# Antibody mutations against a phage head-tail joining protein

The target is a phage head-tail joining protein from Tissierellales.

Target sequence: MDPGDLRNKIQVHTKQLLQNELMEEEYVYAPLKYVWGQIVPKGNKLGYGQSETEYAESTHRIRVRAQSLPDIDNTYKMEYRGQIYEVLYFDFDYKRGEFLDIQVRLKTE

Starting antibody Fv, with VH and VL each numbered sequentially: VH: QVQLQESGPGLVKPSQTLSLTCTVSAYSITKHQYWNWIRQHPGKGLEWIGYISYRGTTIYNPSLKSRVTISRDTSKNQFSLKLSSVTAADTAVYYCARLNYALGELSWGQGTTLTVSS VL: DIQMTQSPSSLSASVGDRVTITCRASQNIYEFLAWYQQKPGKVPKPLIYSASKLHSGVPSRFSGSGSGTDFTLTISSLQPEDVATYFCHQYEDDLSTFGAGTKLELK

Computed backbone of the complex, before any changes:
């Protein structure tokens, strides 16, 4: 994986404790930072014989530099061109820990 | 507007542990953002020491990692730096700072001078 | 980690001069580069973020440009109050690094 393949500017959102219109504090999603990454659909790579249960409900893989999101968890959401991706799973071990692979589900509305 | 204030001893003897505390007001350290320690040696540039995130995750400058601990006390809205085995090379102005990655913005404390001397 | 090489280390210029300061990153940091101004005995003050976006209250004679690895801070017409040290900050990753600084003095 060449770092130059990280060509998608992704906005990362996290739950933040903010005041709502009723003057109550509640956790809401708000922007954390931008990162550059690669968004790859999970499609015909599943070939026959493979089970979706190994990575249930994942629709895409997002790859970023590991040091850009060292504090990632399953509550993070990724936004790209108006589309929201929910974090399901992630792995820091790809390519000697240089990259973070995030298994995400594209949220359909 | 967030305000950060460093506190600590000002003078530390060689081989001892430097301990500094940053008191944060008008913003909770657990809500959002990244809480940094940065130092500036006399007449020189800035050196990032590390951060503790709003979630409590710590990341340290690799060149200092073996000697650094950053921690927090959320009940007092404070985060702290400990730097062990200090030498004269650790003499610097120490800043705490909030980093907002969405805006690329550091909000700095006033700084506190720490001198390592016999 | 990402090294920031800043040049020049110092420079002298006259009021009204166009001043240019550069930072070069050891790897692609996209636009995640900020510029700060620090006057003697003062805390650093933000000037530019996202390589080219001016912080609120910063005079329009300051501008930033660049992306990837090469970045420039420009003062279009130097004023006496611009005497300071300037440095860049990369925030592409969570291992923040700074340029060594450029000391700007009046002739």
């Amino acid at each position: 994986m060449d770092p130059g393949d990280l060509r998608n500017k992704i906005q990362v959102h996290t739950k933040q404790l903010l005041q709502n219109e009723l003057m109550e504090e509640e956790y809401v999603y708000a922007p954390l930072k931008y990162v550059w990454g690669q968004i790859v659909p999970k499609g015909n790579k599943l070939g026959y014989g493979q089970s979706e249960t190994e990575y249930a409900e994942s629709t895409h893989r997002i790859r970023v530099r590991a040091q850009s999101l060292p504090d990632i968890d399953n509550t993070y959401k990724m936004e790209y061109r108006g589309q929201i991706y929910e974090v399901l799973y992630f792995d820091f071990d790809y390519k000697r820990g240089e990259f973070l692979d995030i298994q995400v589900r594209l949220k359909t509305e | 507007q967030v305000q950060l204030q460093e506190s600590g001893p000002g003078l530390v003897k060689p081989s001892q542990t430097l301990s500094l505390t940053c008191t944060v007001s008008a913003y909770s350290i657990t809500k959002h953002q990244y809480w940094n320690w940065i130092r500036q040696h006399p007449g020189k540039g800035l050196e990032w020491i590390g951060y503790i995130s709003y979630r409590g995750t710590t990341i340290y400058n690799p060149s200092l990692k073996s000697r650094v601990t950053i921690s927090r006390d959320t009940s007092k809205n404070q985060f702290s730096l400990k730097l062990s085995s200090v030498t004269a090379a650790d003499t610097a102005v120490y800043y705490c700072a909030r980093l907002n990655y969405a805006l690329g913005e550091l909000s700095w404390g006033q700084g506190t001078t720490l001198t390592v001397s016999s | 980690d990402i090294q920031m090489t800043q040049s020049p280390s110092s420079l002298s210029a006259s009021v009204g001069d166009r001043v240019t300061i550069t930072c070069r990153a050891s790897q692609n940091i996209y636009e995640f580069l900020a510029w700060y101004q620090q006057k003697p005995g003062k805390v650093p003050k933000p000037l530019i973020y996202s390589a080219s976006k001016l912080h609120s209250g910063v005079p329009s004679r300051f501008s930033g440009s660049g992306s990837g690895t090469d970045f420039t801070l420009t003062i279009s017409s130097l004023q006496p109050e611009d005497v300071a040290t300037y440095f860049c900050h990369q925030y592409e990753d969570d291992l923040s690094t700074f340029g060594a600084g450029t000391k700007l003095e009046l002739k």

Every structure and binding outcome described here is predicted by computation rather than measured.

1. The first design carries VL Y30N and is predicted to bind much more weakly than the starting antibody. This CDR-L1 tyrosine lies against target W36 and hydrogen bonds to the backbone of target L6. Asparagine can also form hydrogen bonds, but it is shorter and has no ring to rest against the tryptophan. The mutant cannot be placed reliably on the target, so its new contacts are unknown.

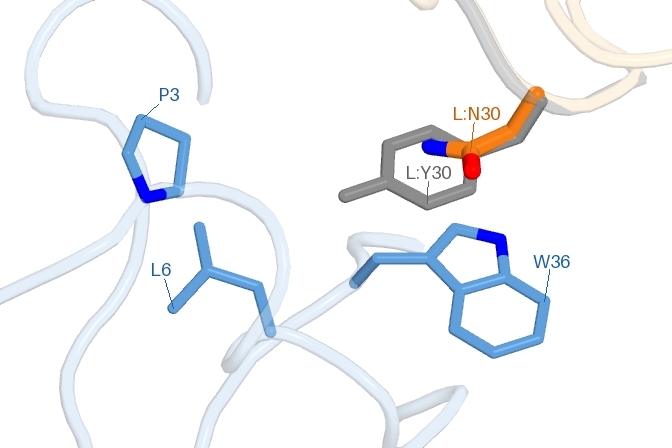
VL Y30N is overlaid on the earlier pose near target P3, L6 and W36, with the old side chain gray, the new one orange and target residues blue. Dashes in these pictures mark polar contacts in a single prediction; the text goes by what most predictions agree on, which may be fewer bonds.

2. VH Y34V and VH Y101P together give a design predicted to bind far more weakly than the start. VH Y34 in CDR-H1 contacts target L32, and VH Y101 in CDR-H3 contacts the neighboring target K33. The mutations remove both rings from this strand, and proline also restricts the antibody's backbone. The resulting pose is uncertain, and either mutation could be responsible.

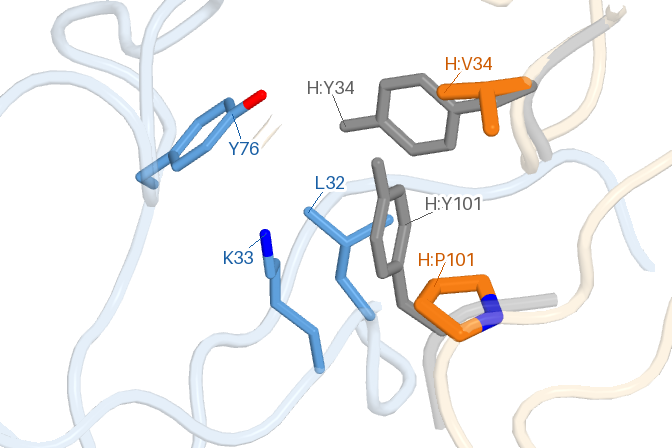
VH Y34V and Y101P are overlaid on the earlier pose near target L32 and K33.

3. With VH R55H, the antibody is predicted to bind much more weakly. The CDR-H2 arginine forms salt bridges with D71 and D73 in an acidic loop of the target. Histidine is shorter and mostly uncharged at neutral pH. No dependable pose emerges, but the loss suggests that this loop favors a long, positively charged partner.

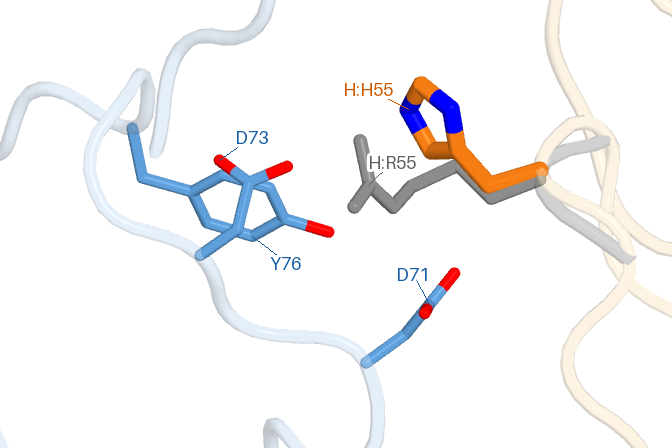
VH R55H is overlaid on the earlier pose near target D71 and D73.

4. The VL Y30L design is predicted to bind far more weakly than the start. Leucine offers a hydrophobic surface for target W36, but lacks both the flat ring and the hydroxyl that can reach the target backbone. Its actual contacts are unresolved. Taken with the asparagine result, this suggests that neither polarity nor hydrophobicity alone replaces the tyrosine.

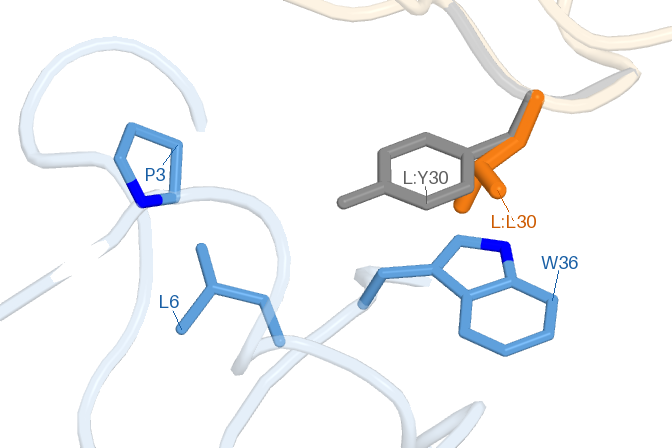
VL Y30L is overlaid on the earlier pose near target P3, L6 and W36.

5. Combining VH Y101N with VL E92Y yields a design predicted to bind much more weakly. VL E92 in CDR-L3 forms a salt bridge with target R65, which neutral tyrosine cannot reproduce. Meanwhile, asparagine offers target K33 less surface than the VH Y101 ring does. Both are plausible costs, although the binding arrangement is too uncertain to confirm either.

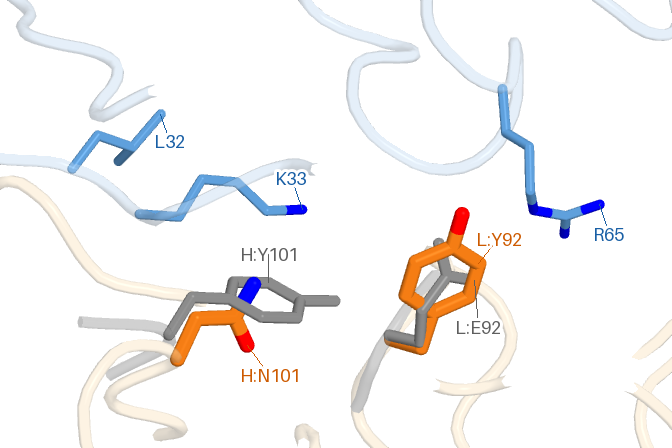
VH Y101N and VL E92Y are overlaid on the earlier pose near target K33 and R65.

6. VH Y34F is paired with VL E92Y, and again the antibody is predicted to bind far more weakly than the start. Phenylalanine keeps the ring that meets target L32 and drops only the hydroxyl. That makes the lost charge opposite target R65 the more obvious suspect. However, the model settles on no clear pose, and even a conservative mutation can matter.

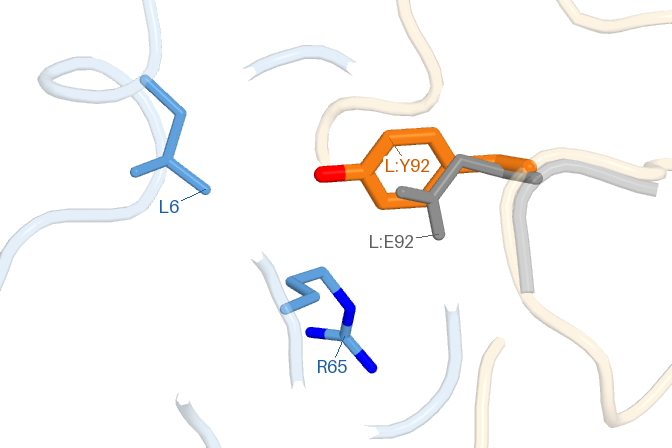
VL E92Y is shown with target L6 and R65.

7. The design with VH I59S and VH Y101L is predicted to bind more weakly, though the drop is smaller than in the preceding designs. VH I59 in CDR-H2 makes a nonpolar contact with target P70, a role that suits small, polar serine poorly. Leucine at VH 101 keeps some hydrophobic bulk for target K33 but gives up the ring. Neither new side chain can be located with confidence.

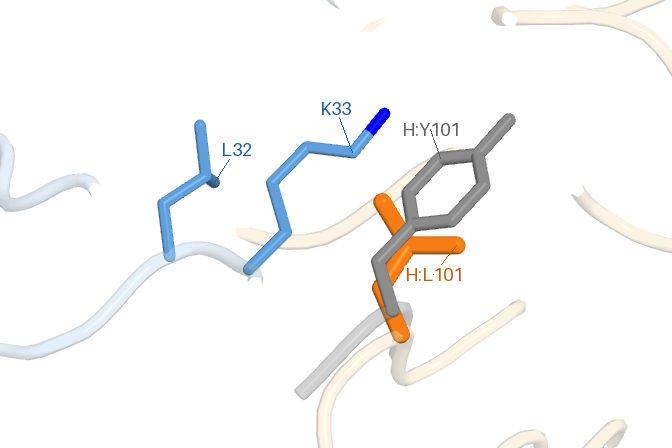
VH Y101L is overlaid on the earlier pose near target L32 and K33.

8. VH Y101V and VL Q27I produce an antibody predicted to bind more weakly than the start. VL Q27 in CDR-L1 only grazes target R65, whereas VH Y101 lies firmly against target K33. An aromatic face can cover a lysine's long side chain better than short, branched valine can. This may explain the loss, but the pose is doubtful and the two effects cannot be separated.

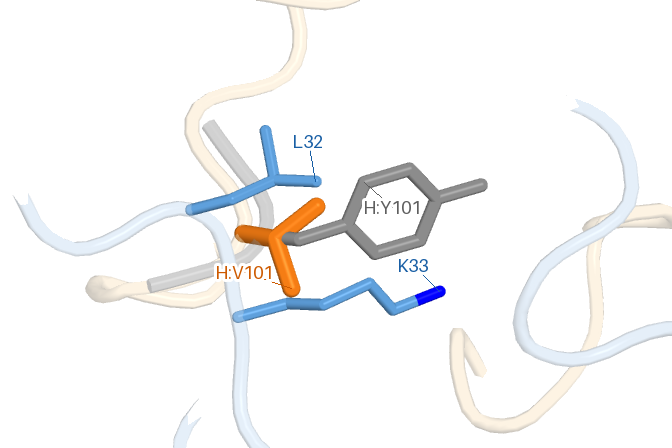
VH Y101V is overlaid on the earlier pose near target L32 and K33.

9. Next comes VL Y30W, which is predicted to bind more weakly, although it falls less far than asparagine or leucine at this position. Tryptophan retains an aromatic surface that could meet target W36, but it is larger and holds its hydrogen bond donor in a different place. Its placement is unsettled. The three substitutions suggest that a ring helps here and that tyrosine's shape and hydroxyl fit best.

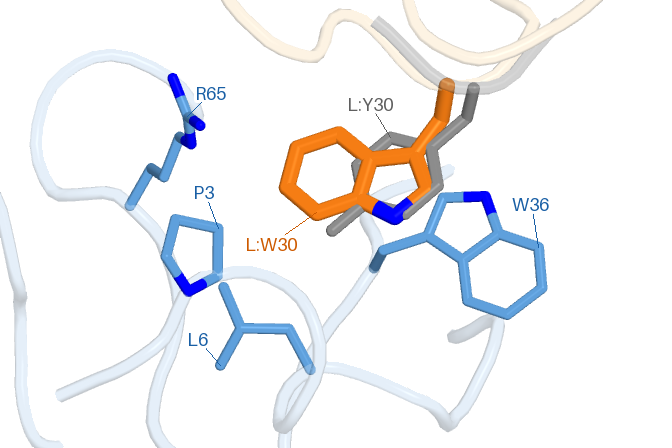
VL Y30W is shown with target P3, L6, W36 and R65.

10. When VH S53R and VH T57H are introduced together, the design is predicted to bind much more weakly. Both original CDR-H2 residues are small and hydrogen bond to target D71. An arginine near an aspartate looks attractive by charge, but two bulkier side chains may crowd the site. With no trustworthy structure of the mutant complex, that remains an inference.

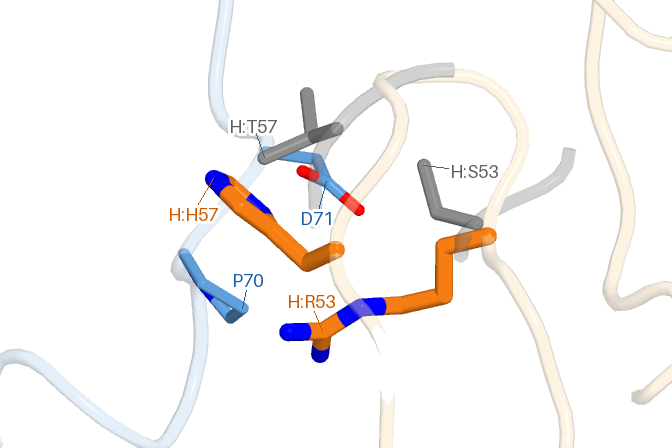
VH S53R and T57H are shown with target P70 and D71.

11. VH Y34F with VH Y101E is predicted to bind far more weakly than the start. Phenylalanine could in principle keep the contact with target L32, and glutamate could pair with target K33, yet no convincing pose appears. Every replacement of VH Y101 so far accompanies a loss, which hints that its ring matters. Each comes with a second mutation, so the case is not proven.

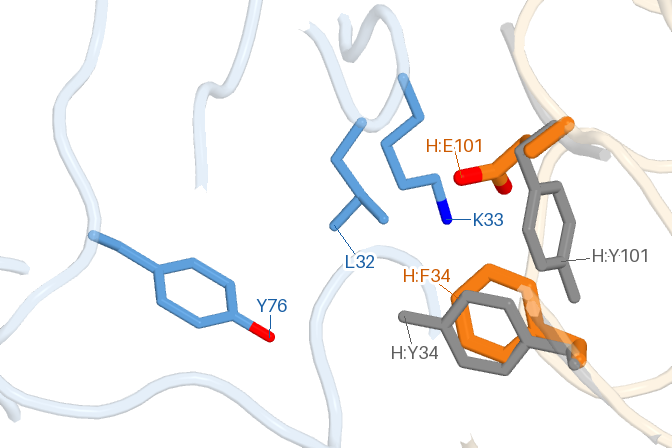
VH Y34F and Y101E are overlaid on the earlier pose near target L32 and K33.

12. A design carrying VH Y54N and VL D93Y is predicted to bind much more weakly. VH Y54 in CDR-H2 only brushes target T14, L32 and Y76, while VL D93 in CDR-L3 forms a salt bridge with target R65 and contacts target Q67. The new contacts cannot be established. As with VL E92Y, an acid facing target R65 becomes a bulky neutral residue, although the ring lost from VH may also count.

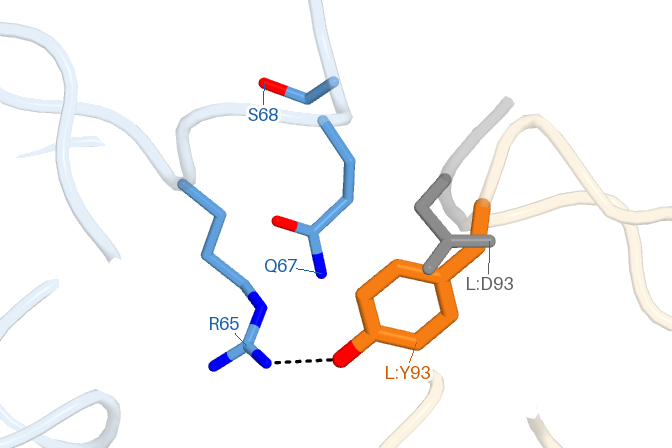
VL D93Y is shown with target R65, Q67 and S68.

13. VL D94N, in CDR-L3, is predicted to bind much more tightly than the start. The salt bridge with target K33 becomes a hydrogen bond, while the backbone hydrogen bond with target Q67 and the contact with target P70 persist. These contacts alone do not explain so large a gain. One possibility is that a neutral amide is easier to bury, or eases repulsion from VL E92, VL D93 and the target's acidic loop. This becomes the best design so far, and the mutation is carried forward.

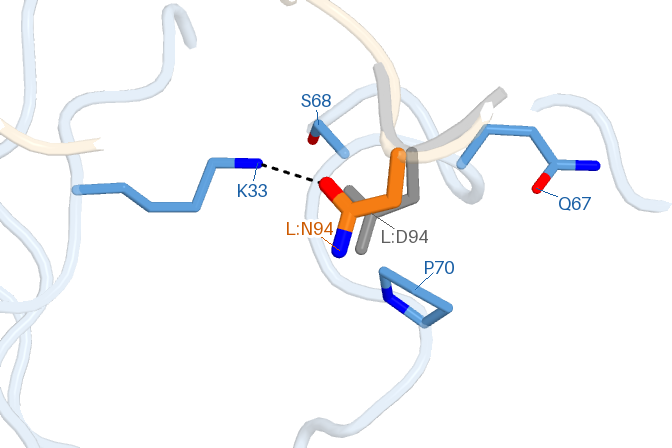
VL D94N is shown with target K33, Q67, S68 and P70.

14. Adding VH K31A and VH Y54W gives a design predicted to bind more tightly than the best design so far. VH K31 in CDR-H1, salt-bridged to target E25 at the start, only skims target Q16 and L17 in the VL D94N design. Alanine sits against target L17 and forms a backbone-to-backbone hydrogen bond with it. At VH 54, tryptophan gives up tyrosine's hydrogen bond to target T14 but lies across both target T14 and L32. VH Y27 and H32 also gain hydrogen bonds to target Q16 and T14, respectively. The pair may let VH settle closer to this strand, and both mutations are kept.

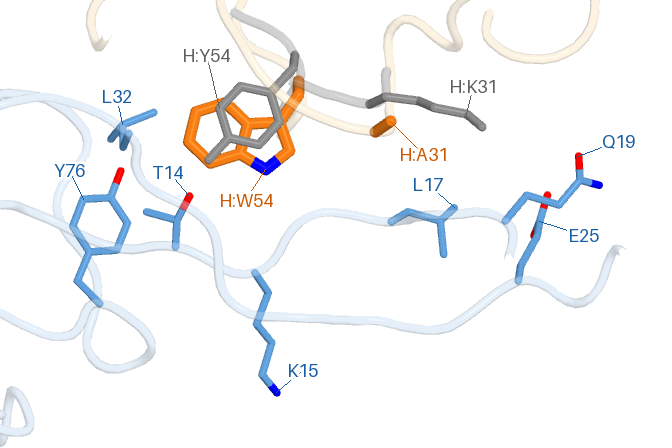
VH K31A and Y54W are shown with target T14, K15, L17 and L32.

15. With VH A102G and VL L95F added, the antibody is predicted to bind far more weakly than design 14. VH A102 in CDR-H3 shares a backbone hydrogen bond with target L32, whereas glycine makes only a glancing contact there, perhaps because it loosens the loop. In CDR-L3, phenylalanine contacts target Q67 just as leucine does. The visible loss is on the VH side, but a cost from the larger VL residue cannot be excluded. Neither mutation is kept.

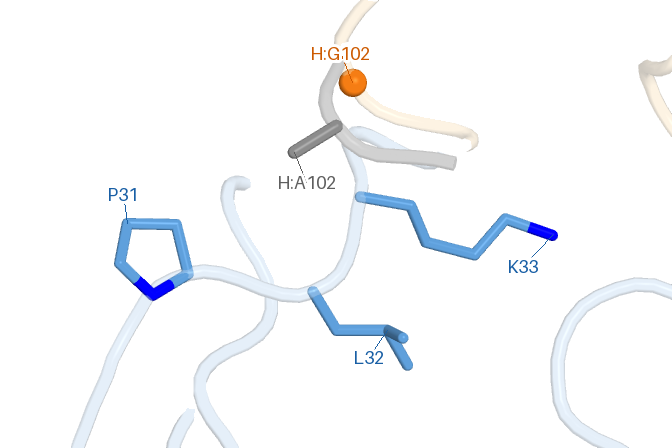
VH A102G is shown with target P31, L32 and K33.

16. VH T57N and VH A102L, added to design 14, are predicted to make it bind more tightly. Asparagine stays against target D71 but loses threonine's hydrogen bond. At VH 102, alanine's backbone hydrogen bond gives way to leucine's broad contact with target P31, L32, K33 and Y34. The added nonpolar surface is a likely source of the gain and fits the loss seen with glycine, though neither mutation is tested alone. Both are retained.

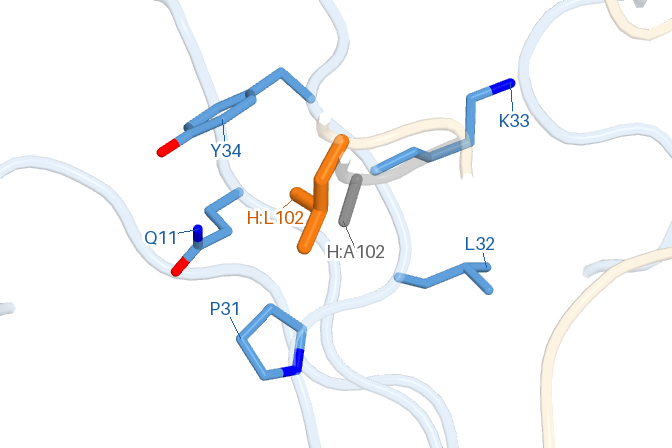
VH A102L is shown with target P31, L32, K33 and Y34.

Design 16 is the best overall. It carries VH K31A, Y54W, T57N and A102L together with VL D94N, has a confidently modelled interface, and is predicted to bind much more tightly than the starting antibody.

Final sequence: VH: QVQLQESGPGLVKPSQTLSLTCTVSAYSITAHQYWNWIRQHPGKGLEWIGYISWRGNTIYNPSLKSRVTISRDTSKNQFSLKLSSVTAADTAVYYCARLNYLLGELSWGQGTTLTVSS VL: DIQMTQSPSSLSASVGDRVTITCRASQNIYEFLAWYQQKPGKVPKPLIYSASKLHSGVPSRFSGSGSGTDFTLTISSLQPEDVATYFCHQYEDNLSTFGAGTKLELK

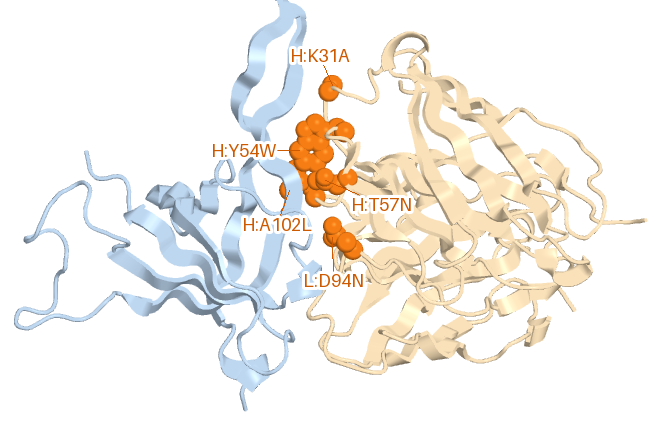
The final complex is shown with the target pale blue, the antibody pale orange and the mutated side chains as orange spheres.

Against this target, the predictions favor aromatic and hydrophobic cover for the stretch from target P31 to W36. VH Y34, W54, Y101 and L102 provide it, along with VL F32 and Y30. Tyrosine is the preferred residue at VL 30, where it meets target W36 and hydrogen bonds to the target backbone, at P3 in the final model. Beside target L17, a small residue at VH 31 is favored in combination with VH W54.

Charge appears useful at particular sites: VH R55 opposite target D73, VL E31 opposite target K9, and VL E92 opposite target R65. At VL 94, the predictions clearly prefer neutral asparagine to aspartate, even beside target K33. They argue against replacing VL Y30 or VH R55 with the residues tried. More tentatively, since the evidence comes from paired mutations, they disfavor replacing VH Y34 or Y101, putting tyrosine at VL 92 or 93, crowding target D71 with bulky side chains, and placing glycine at VH 102.